# Mutating a nanobody against a Macrococcus XRE family regulator

The target is an XRE family transcriptional regulator from Macrococcus: MDNAQIMAAIKYHRENLGYTSSEVADAIGYDVSKYSRLENNKQPILGSEMVSIAQLFNMTLDELIHIPTRKR

The starting nanobody, numbered sequentially along its chain: QVQLVESGGGLVQAGGSLRLSCAASGSITSDHAMGWYRQAPGKQRELVAAIFRSGRTIYADSVKGRFTLSRDNAKNTVYLQMNSLKPEDTAVYYCNVLSIPGYWGQGTQVTVSS

Backbone model:
Amino acid sequence: MDNAQIMAAIKYHRENLGYTSSEVADAIGYDVSKYSRLENNKQPILGSEMVSIAQLFNMTLDELIHIPTRKR
Amino acid sequence: QVQLVESGGGLVQAGGSLRLSCAASGSITSDHAMGWYRQAPGKQRELVAAIFRSGRTIYADSVKGRFTLSRDNAKNTVYLQMNSLKPEDTAVYYCNVLSIPGYWGQGTQVTVSS
């Protein structure tokens, strides 16, 4: 699983839960422009950043990095 | 070095109120998003409320309308006002800097009796 697949899943969950890019950026210590580069695959996500986002979203890491294939 | 000190927990009857405080070092509350988490015995730690640098707050569904998160940047402190407390709110409450997910203190115990 590559960085682009991980970020596509994170973006899906962010939008589905109604968080702004700025709020997710806050959760990992970024400004919004730096987060935009992350979401657009201009830099790789770090494991600690994934943990911070998972905690904000109330998800396990496994849930965070996968887009649901069906509702539930 | 990040330092966070939770306080304000205690024993309270159902329907009662408590105010938790989280005193942080330096300028942490102005520079970072802050959150309150709780962990009941045998359960996973869960997000209760968060406040972003913008000042916007979010809440877990189970506490919406009952809990209010606020921030005083001059004192570098965040507060969790907990009203209409229920026995299911019984847990150790932790404050946390969202961008530093591995740093947890001892927390403050909240016990709600029926």
């Amino acid at each position: 699983m590559d960085n682009a697949q991980i970020m596509a899943a994170i973006k899906y969950h962010r939008e589905n839960l109604g968080y702004t890019s700025s709020e997710v950026a806050d959760a990992i210590g970024y400004d919004v422009s730096k987060y935009s580069r992350l979401e657009n695959n201009k830099q790789p996500i770090l494991g600690s950043e994934m943990v911070s986002i998972a905690q904000l979203f109330n998800m396990t890491l496994d849930e965070l990095i996968h887009i649901p294939t069906r509702k539930r | 070095q990040v330092q966070l000190v939770e306080s304000g927990g205690g024993l309270v009857q159902a329907g009662g109120s408590l105010r938790l405080s989280c005193a942080a070092s330096g300028s942490i509350t102005s520079d970072h998003a802050m959150g309150w988490y709780r962990q009941a015995p045998g359960k996973q730690r869960e997000l209760v409320a968060a406040i972003f640098r913008s000042g916007r707050t979010i809440y877990a569904d189970s506490v919406k309308g009952r809990f209010t998160l606020s921030r005083d940047n001059a004192k570098n402190t965040v507060y969790l006002q907990m009203n209409s407390l229920k026995p299911e709110d019984t847990a150790v409450y932790y404050c946390n800097v969202l961008s530093i997910p591995g740093y947890w203190g001892q927390g403050t115990q909240v016990t709600v009796s029926s």

Every structure and effect here is predicted, and no binding measurements are involved.

## L98→T

Is the predicted effect of L98→T on affinity positive, negative, or null? Null, so the starting design remains the template, the best design so far. In the binder's CDR3, L98 rests against target A27 while its backbone hydrogen-bonds to target S52. Threonine keeps both contacts and adds a hydrogen bond to the A27 backbone, which may offset its smaller hydrophobic surface.

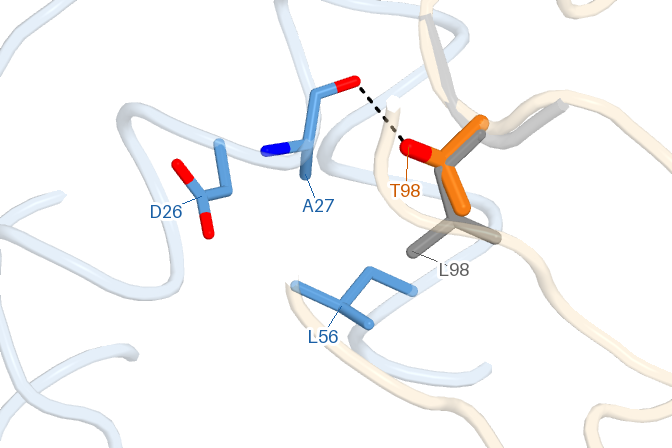
L98→T near target D26, A27 and L56, with the old side chain gray, the new one orange and the target's residues blue. These views use one predicted model apiece and draw its polar contacts as dashes; the text goes by what most predictions agree on, which may be fewer bonds.

## A33→V, F52→Y and L98→P

Do A33→V, F52→Y and L98→P help or harm predicted binding? They harm it greatly, leaving no reliable model of the complex. In the template, CDR1's A33 touches target D26, and CDR2's F52 nestles among target Y19, E23, D26 and L56. Added bulk at either position could crowd the fit, and proline at 98 restricts the backbone, but these effects cannot be separated.

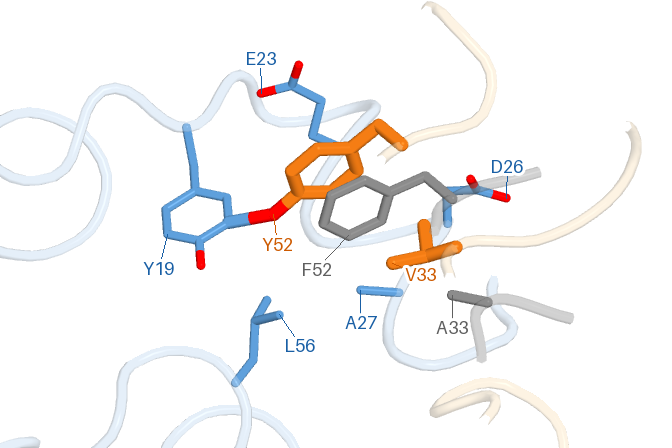
F52→Y and A33→V with target Y19, E23, D26, A27 and L56.

## S54→G, S99→R and P101→A

Which is predicted to bind more strongly, the template or its variant with S54→G, S99→R and P101→A? The template. CDR2's S54 only grazes target D26, so the loss probably lies in CDR3. Arginine at 99 touches target I28 and G29 but lacks serine's backbone-to-backbone hydrogen bond with A27. Alanine gives up proline's contact with target V51 and S52, and the binder's L98 also loses its hydrogen bond.

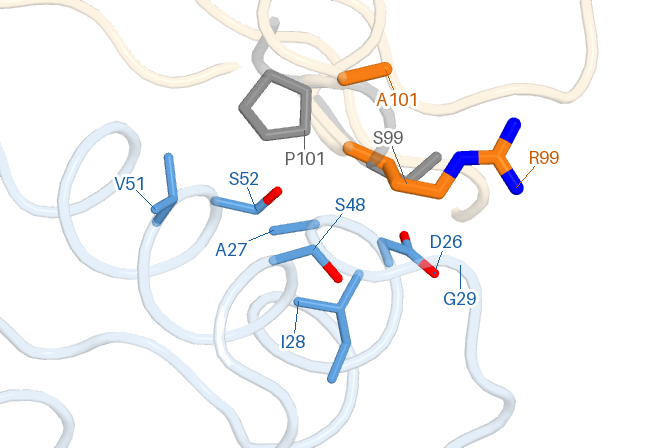
S99→R and P101→A beside target A27, I28, G29, V51 and S52.

## F52→R, I58→W and L98→M

Do F52→R, I58→W and L98→M make a better or a worse binder? A much worse one is predicted, with no convincing placement on the target. The mutations swap the ring at 52 for a charged chain, enlarge the CDR2 isoleucine that leans on target Y19, and make the side chain at 98 more flexible. Any of them could contribute.

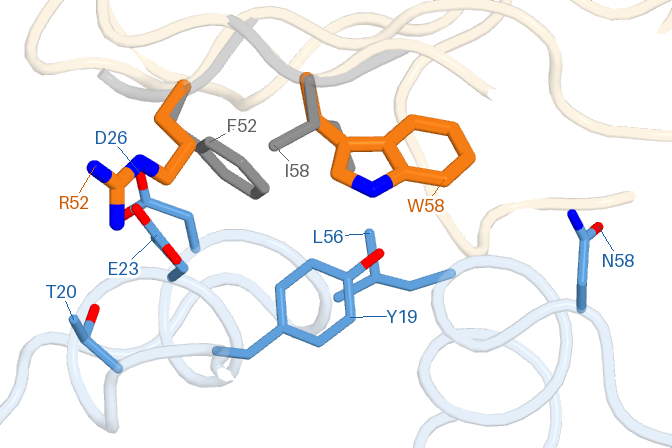
F52→R and I58→W, overlaid on the template's pose, near target Y19, E23, D26 and L56.

## R56→T, N96→V and S99→Q

Do R56→T, N96→V and S99→Q favour binding or disfavour it? They strongly disfavour it in the prediction, and the binding mode becomes uncertain. CDR2's R56 forms a salt bridge with target E23, which a short, neutral threonine cannot replace. That is a plausible cause, though CDR3 changes too, at N96, which brushes target Q55, and at S99, beside target A27 and I28.

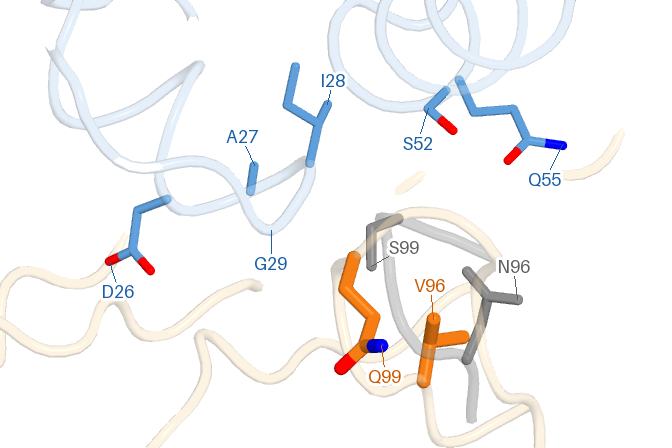
S99→Q and N96→V near target A27, I28, S52 and Q55.

## F52→H, N96→S and P101→T

Is the variant with F52→H, N96→S and P101→T a downgrade from the template? Yes, a large predicted downgrade, without a dependable pose. Histidine keeps a ring at 52, but a smaller, more polar one that may suit target Y19 and L56 poorly. With both CDR3 positions also changed, it cannot be blamed alone.

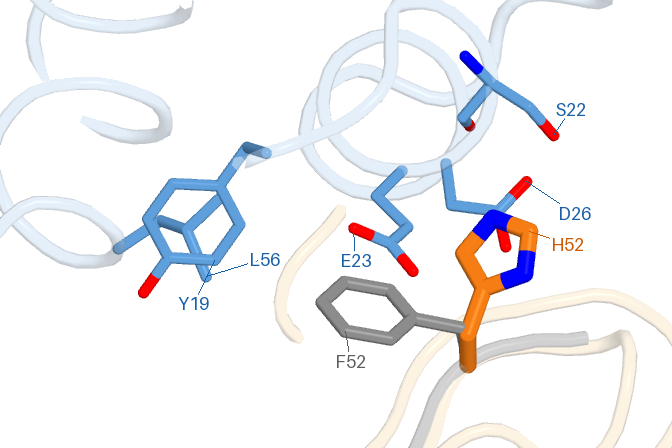
F52→H, overlaid on the template's pose, among target Y19, E23, D26 and L56.

## F52→R

Is the computed effect of F52→R alone positive, negative, or null? Strongly negative: this mutation is enough to leave the complex without a credible pose. Arginine might seem a natural partner for target E23 and D26. The likely lesson is that this spot needs a flat hydrophobic ring, lying against those side chains and against Y19 and L56, more than it needs a charge.

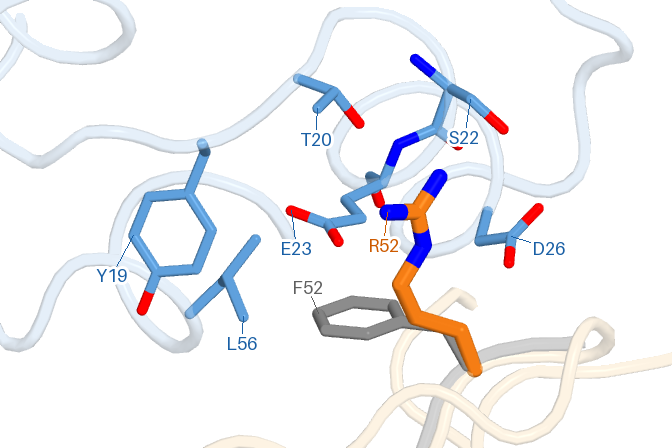
F52→R, overlaid on the template's pose, with target Y19, E23, D26 and L56.

## I58→R

Does I58→R help or harm predicted binding? It helps, and the variant becomes the template. Isoleucine touches only target Y19. Arginine keeps that contact, lies against target E23 and forms a salt bridge with it, and hydrogen-bonds to the backbone of target G18. The binder's R56 no longer packs against E23 but keeps its own salt bridge. Here a long, charged chain seems to add polar partners without sacrificing the packing on Y19.

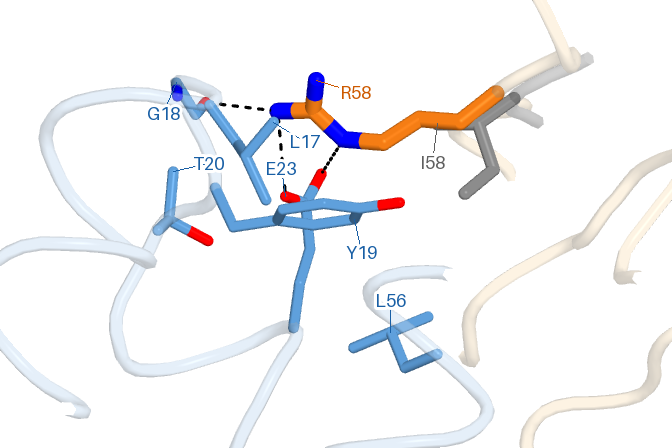
I58→R beside target G18, Y19 and E23.

## R53→K, S99→G and P101→D

Which is expected to bind more strongly, the template or its variant with R53→K, S99→G and P101→D? Neither; they look equivalent, and the template stays. Lysine in CDR2 preserves R53's packing, backbone hydrogen bond and salt bridge with target D26, dropping only the bond to the target's Y30 backbone. Glycine loses contact with target I28 but keeps the backbone bond to A27. Aspartate at 101 finds no lasting partner, suggesting that proline's contacts are dispensable.

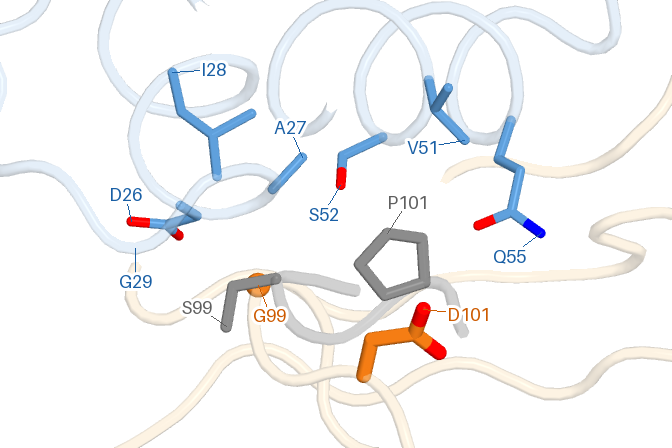
S99→G and P101→D near target A27, I28, V51 and S52.

## F52→Y, L98→V and P101→V

Do F52→Y, L98→V and P101→V give a better or a worse binder? A far worse one is predicted, and no pose can be trusted. Positions 98 and 101 have accepted other residues, so suspicion falls on tyrosine, whose hydroxyl may not fit among target Y19, E23, D26 and L56. The valines are not tested separately, so this remains an inference.

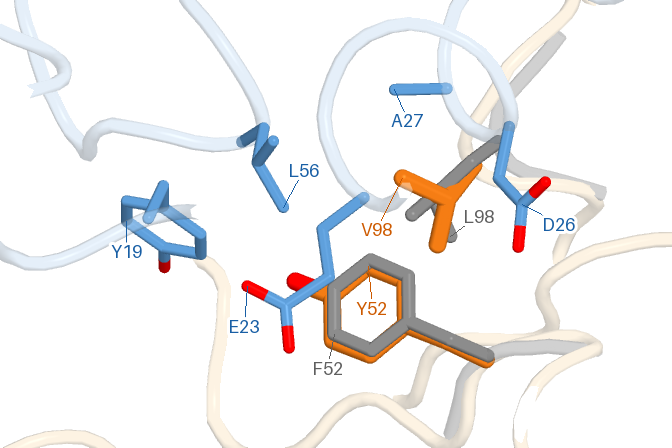
F52→Y and L98→V, overlaid on the template's pose, with target Y19, E23, D26, A27 and L56.

## A33→P

Does A33→P favour binding or disfavour it? Neither, the prediction suggests, so the template keeps alanine. Proline sits against target D26 just as alanine does, and this part of CDR1 apparently accommodates either compact residue.

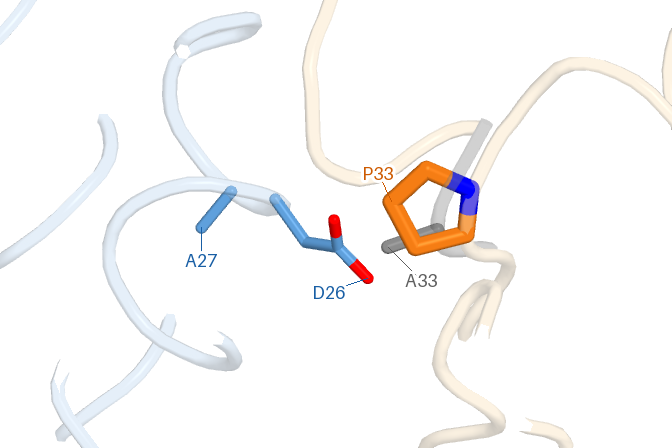
A33→P next to target D26 and A27.

## R56→Y

Should R56→Y be considered a downgrade? Yes, predicted binding weakens. Tyrosine lies against target E23 but cannot form arginine's salt bridge, and the binder's F52 also loses touch with target Y19. A positive charge at 56 seems useful even with the binder's R58 engaging the same glutamate.

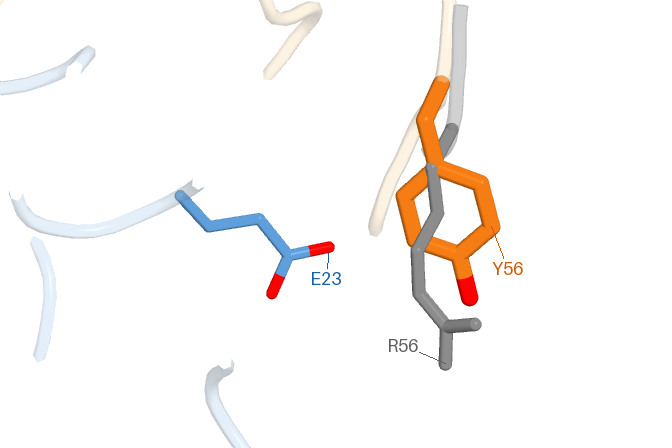
R56→Y beside target E23.

## F52→R, R56→G and R58→Y

Is the predicted effect of F52→R, R56→G and R58→Y positive, negative, or null? Very negative, with no well-defined complex. Both arginines that pair with target E23 are gone, along with the phenylalanine ring. Since F52→R is so damaging alone, this step says little about the other mutations.

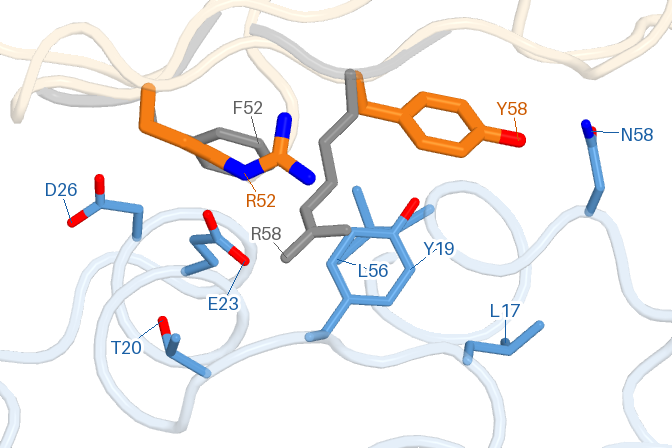
F52→R and R58→Y, overlaid on the template's pose, near target Y19, E23, D26 and L56.

## A33→P, I100→S and P101→N

Do A33→P, I100→S and P101→N help or harm predicted binding? They help, and all are carried into the new template. Proline at 33 still touches target D26, and CDR3 position 100 has no stable contact before or after. Asparagine only skims target S48 and S52, where proline lay against V51 and S52, and the binder's L98 eases away from target A27. These contacts do not explain the gain. Because A33→P alone is neutral, the CDR3 mutations or the combination are probably responsible.

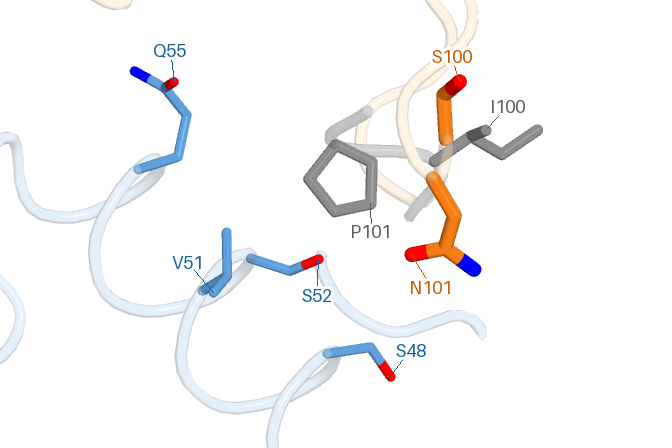
P101→N and I100→S near target S48, V51, S52 and Q55.

## P33→R, F52→W and L98→F

Which is predicted to bind more strongly, the template or its variant with P33→R, F52→W and L98→F? The template, by a wide margin; the variant has no reliable pose. Each mutation enlarges a side chain near target D26, so crowding is a reasonable guess, though no single culprit is identified.

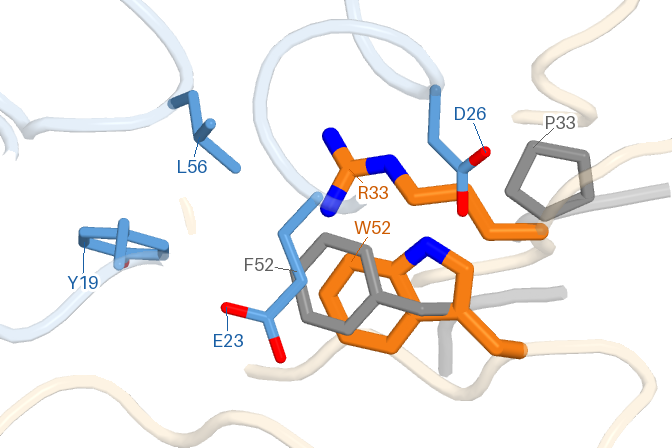
F52→W and P33→R, overlaid on the template's pose, with target Y19, E23, D26 and L56.

## F52→R on the updated template

Does F52→R make this template a better or a worse binder? Much worse in the prediction, again without a settled pose. The mutations gained elsewhere do not appear to relieve the need for a ring against target Y19, E23, D26 and L56.

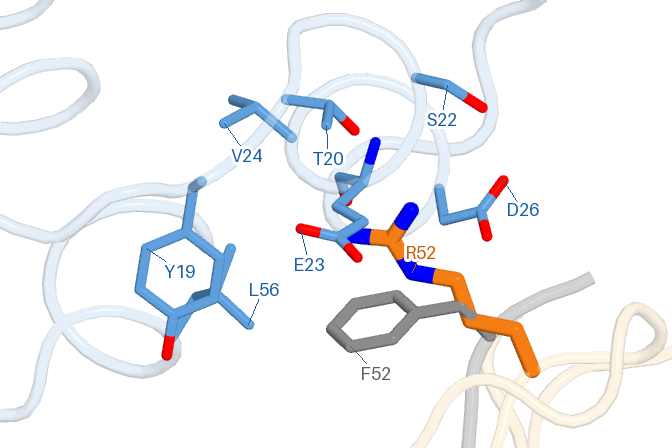
F52→R, overlaid on the template's pose, among target Y19, E23, D26 and L56.

## F52→L, R53→L and R58→I

Do F52→L, R53→L and R58→I favour binding or disfavour it? They are predicted to disfavour it heavily, and the binder's position becomes doubtful. Leucine keeps 52 hydrophobic but lacks the flat ring, while the other mutations remove salt bridges to target D26 and E23. Hydrophobic side chains alone seem a poor match for this acidic patch.

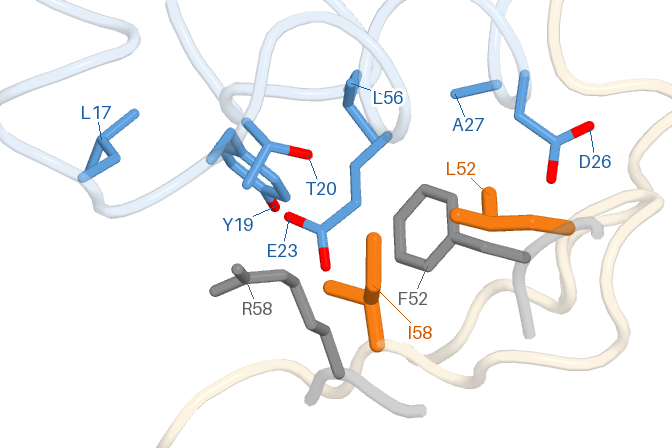
F52→L and R58→I near target Y19, E23, D26 and L56.

## What this target wants from a binder

The best design carries A33→P, I58→R, I100→S and P101→N. It is predicted to bind far better than the start, with a confidently modelled interface.

Its sequence: QVQLVESGGGLVQAGGSLRLSCAASGSITSDHPMGWYRQAPGKQRELVAAIFRSGRTRYADSVKGRFTLSRDNAKNTVYLQMNSLKPEDTAVYYCNVLSSNGYWGQGTQVTVSS

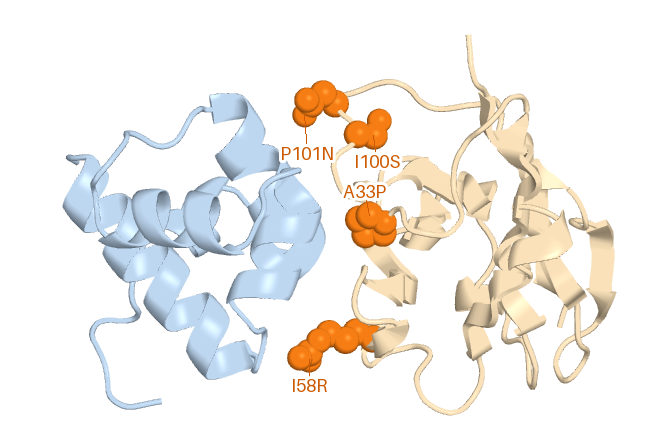
The whole final complex, with the target pale blue, the binder pale orange and the side chains that differ from the start as orange spheres.

The predictions favour a CDR2 with phenylalanine at 52, seated among target Y19, E23, D26 and L56, and positive charges around it. Position 53 pairs with target D26 through arginine, or apparently lysine. Arginines at 56 and 58 both pair with target E23, and the one at 58 also reaches target G18 and Y19.

Around this core, the models favour a compact alanine or proline at 33 against target D26, and a small residue at 99, where serine touches target I28. The binder's framework residues Y37 and R45 contact target Q55, and its L47 contacts target L56 and N58, though none of these is varied. CDR3 positions 100 and 101 can be polar and need little direct contact.

The predictions argue against removing the CDR2 charges and, above all, against replacing F52. Every variant lacking it fares far worse, although only arginine is tested there alone.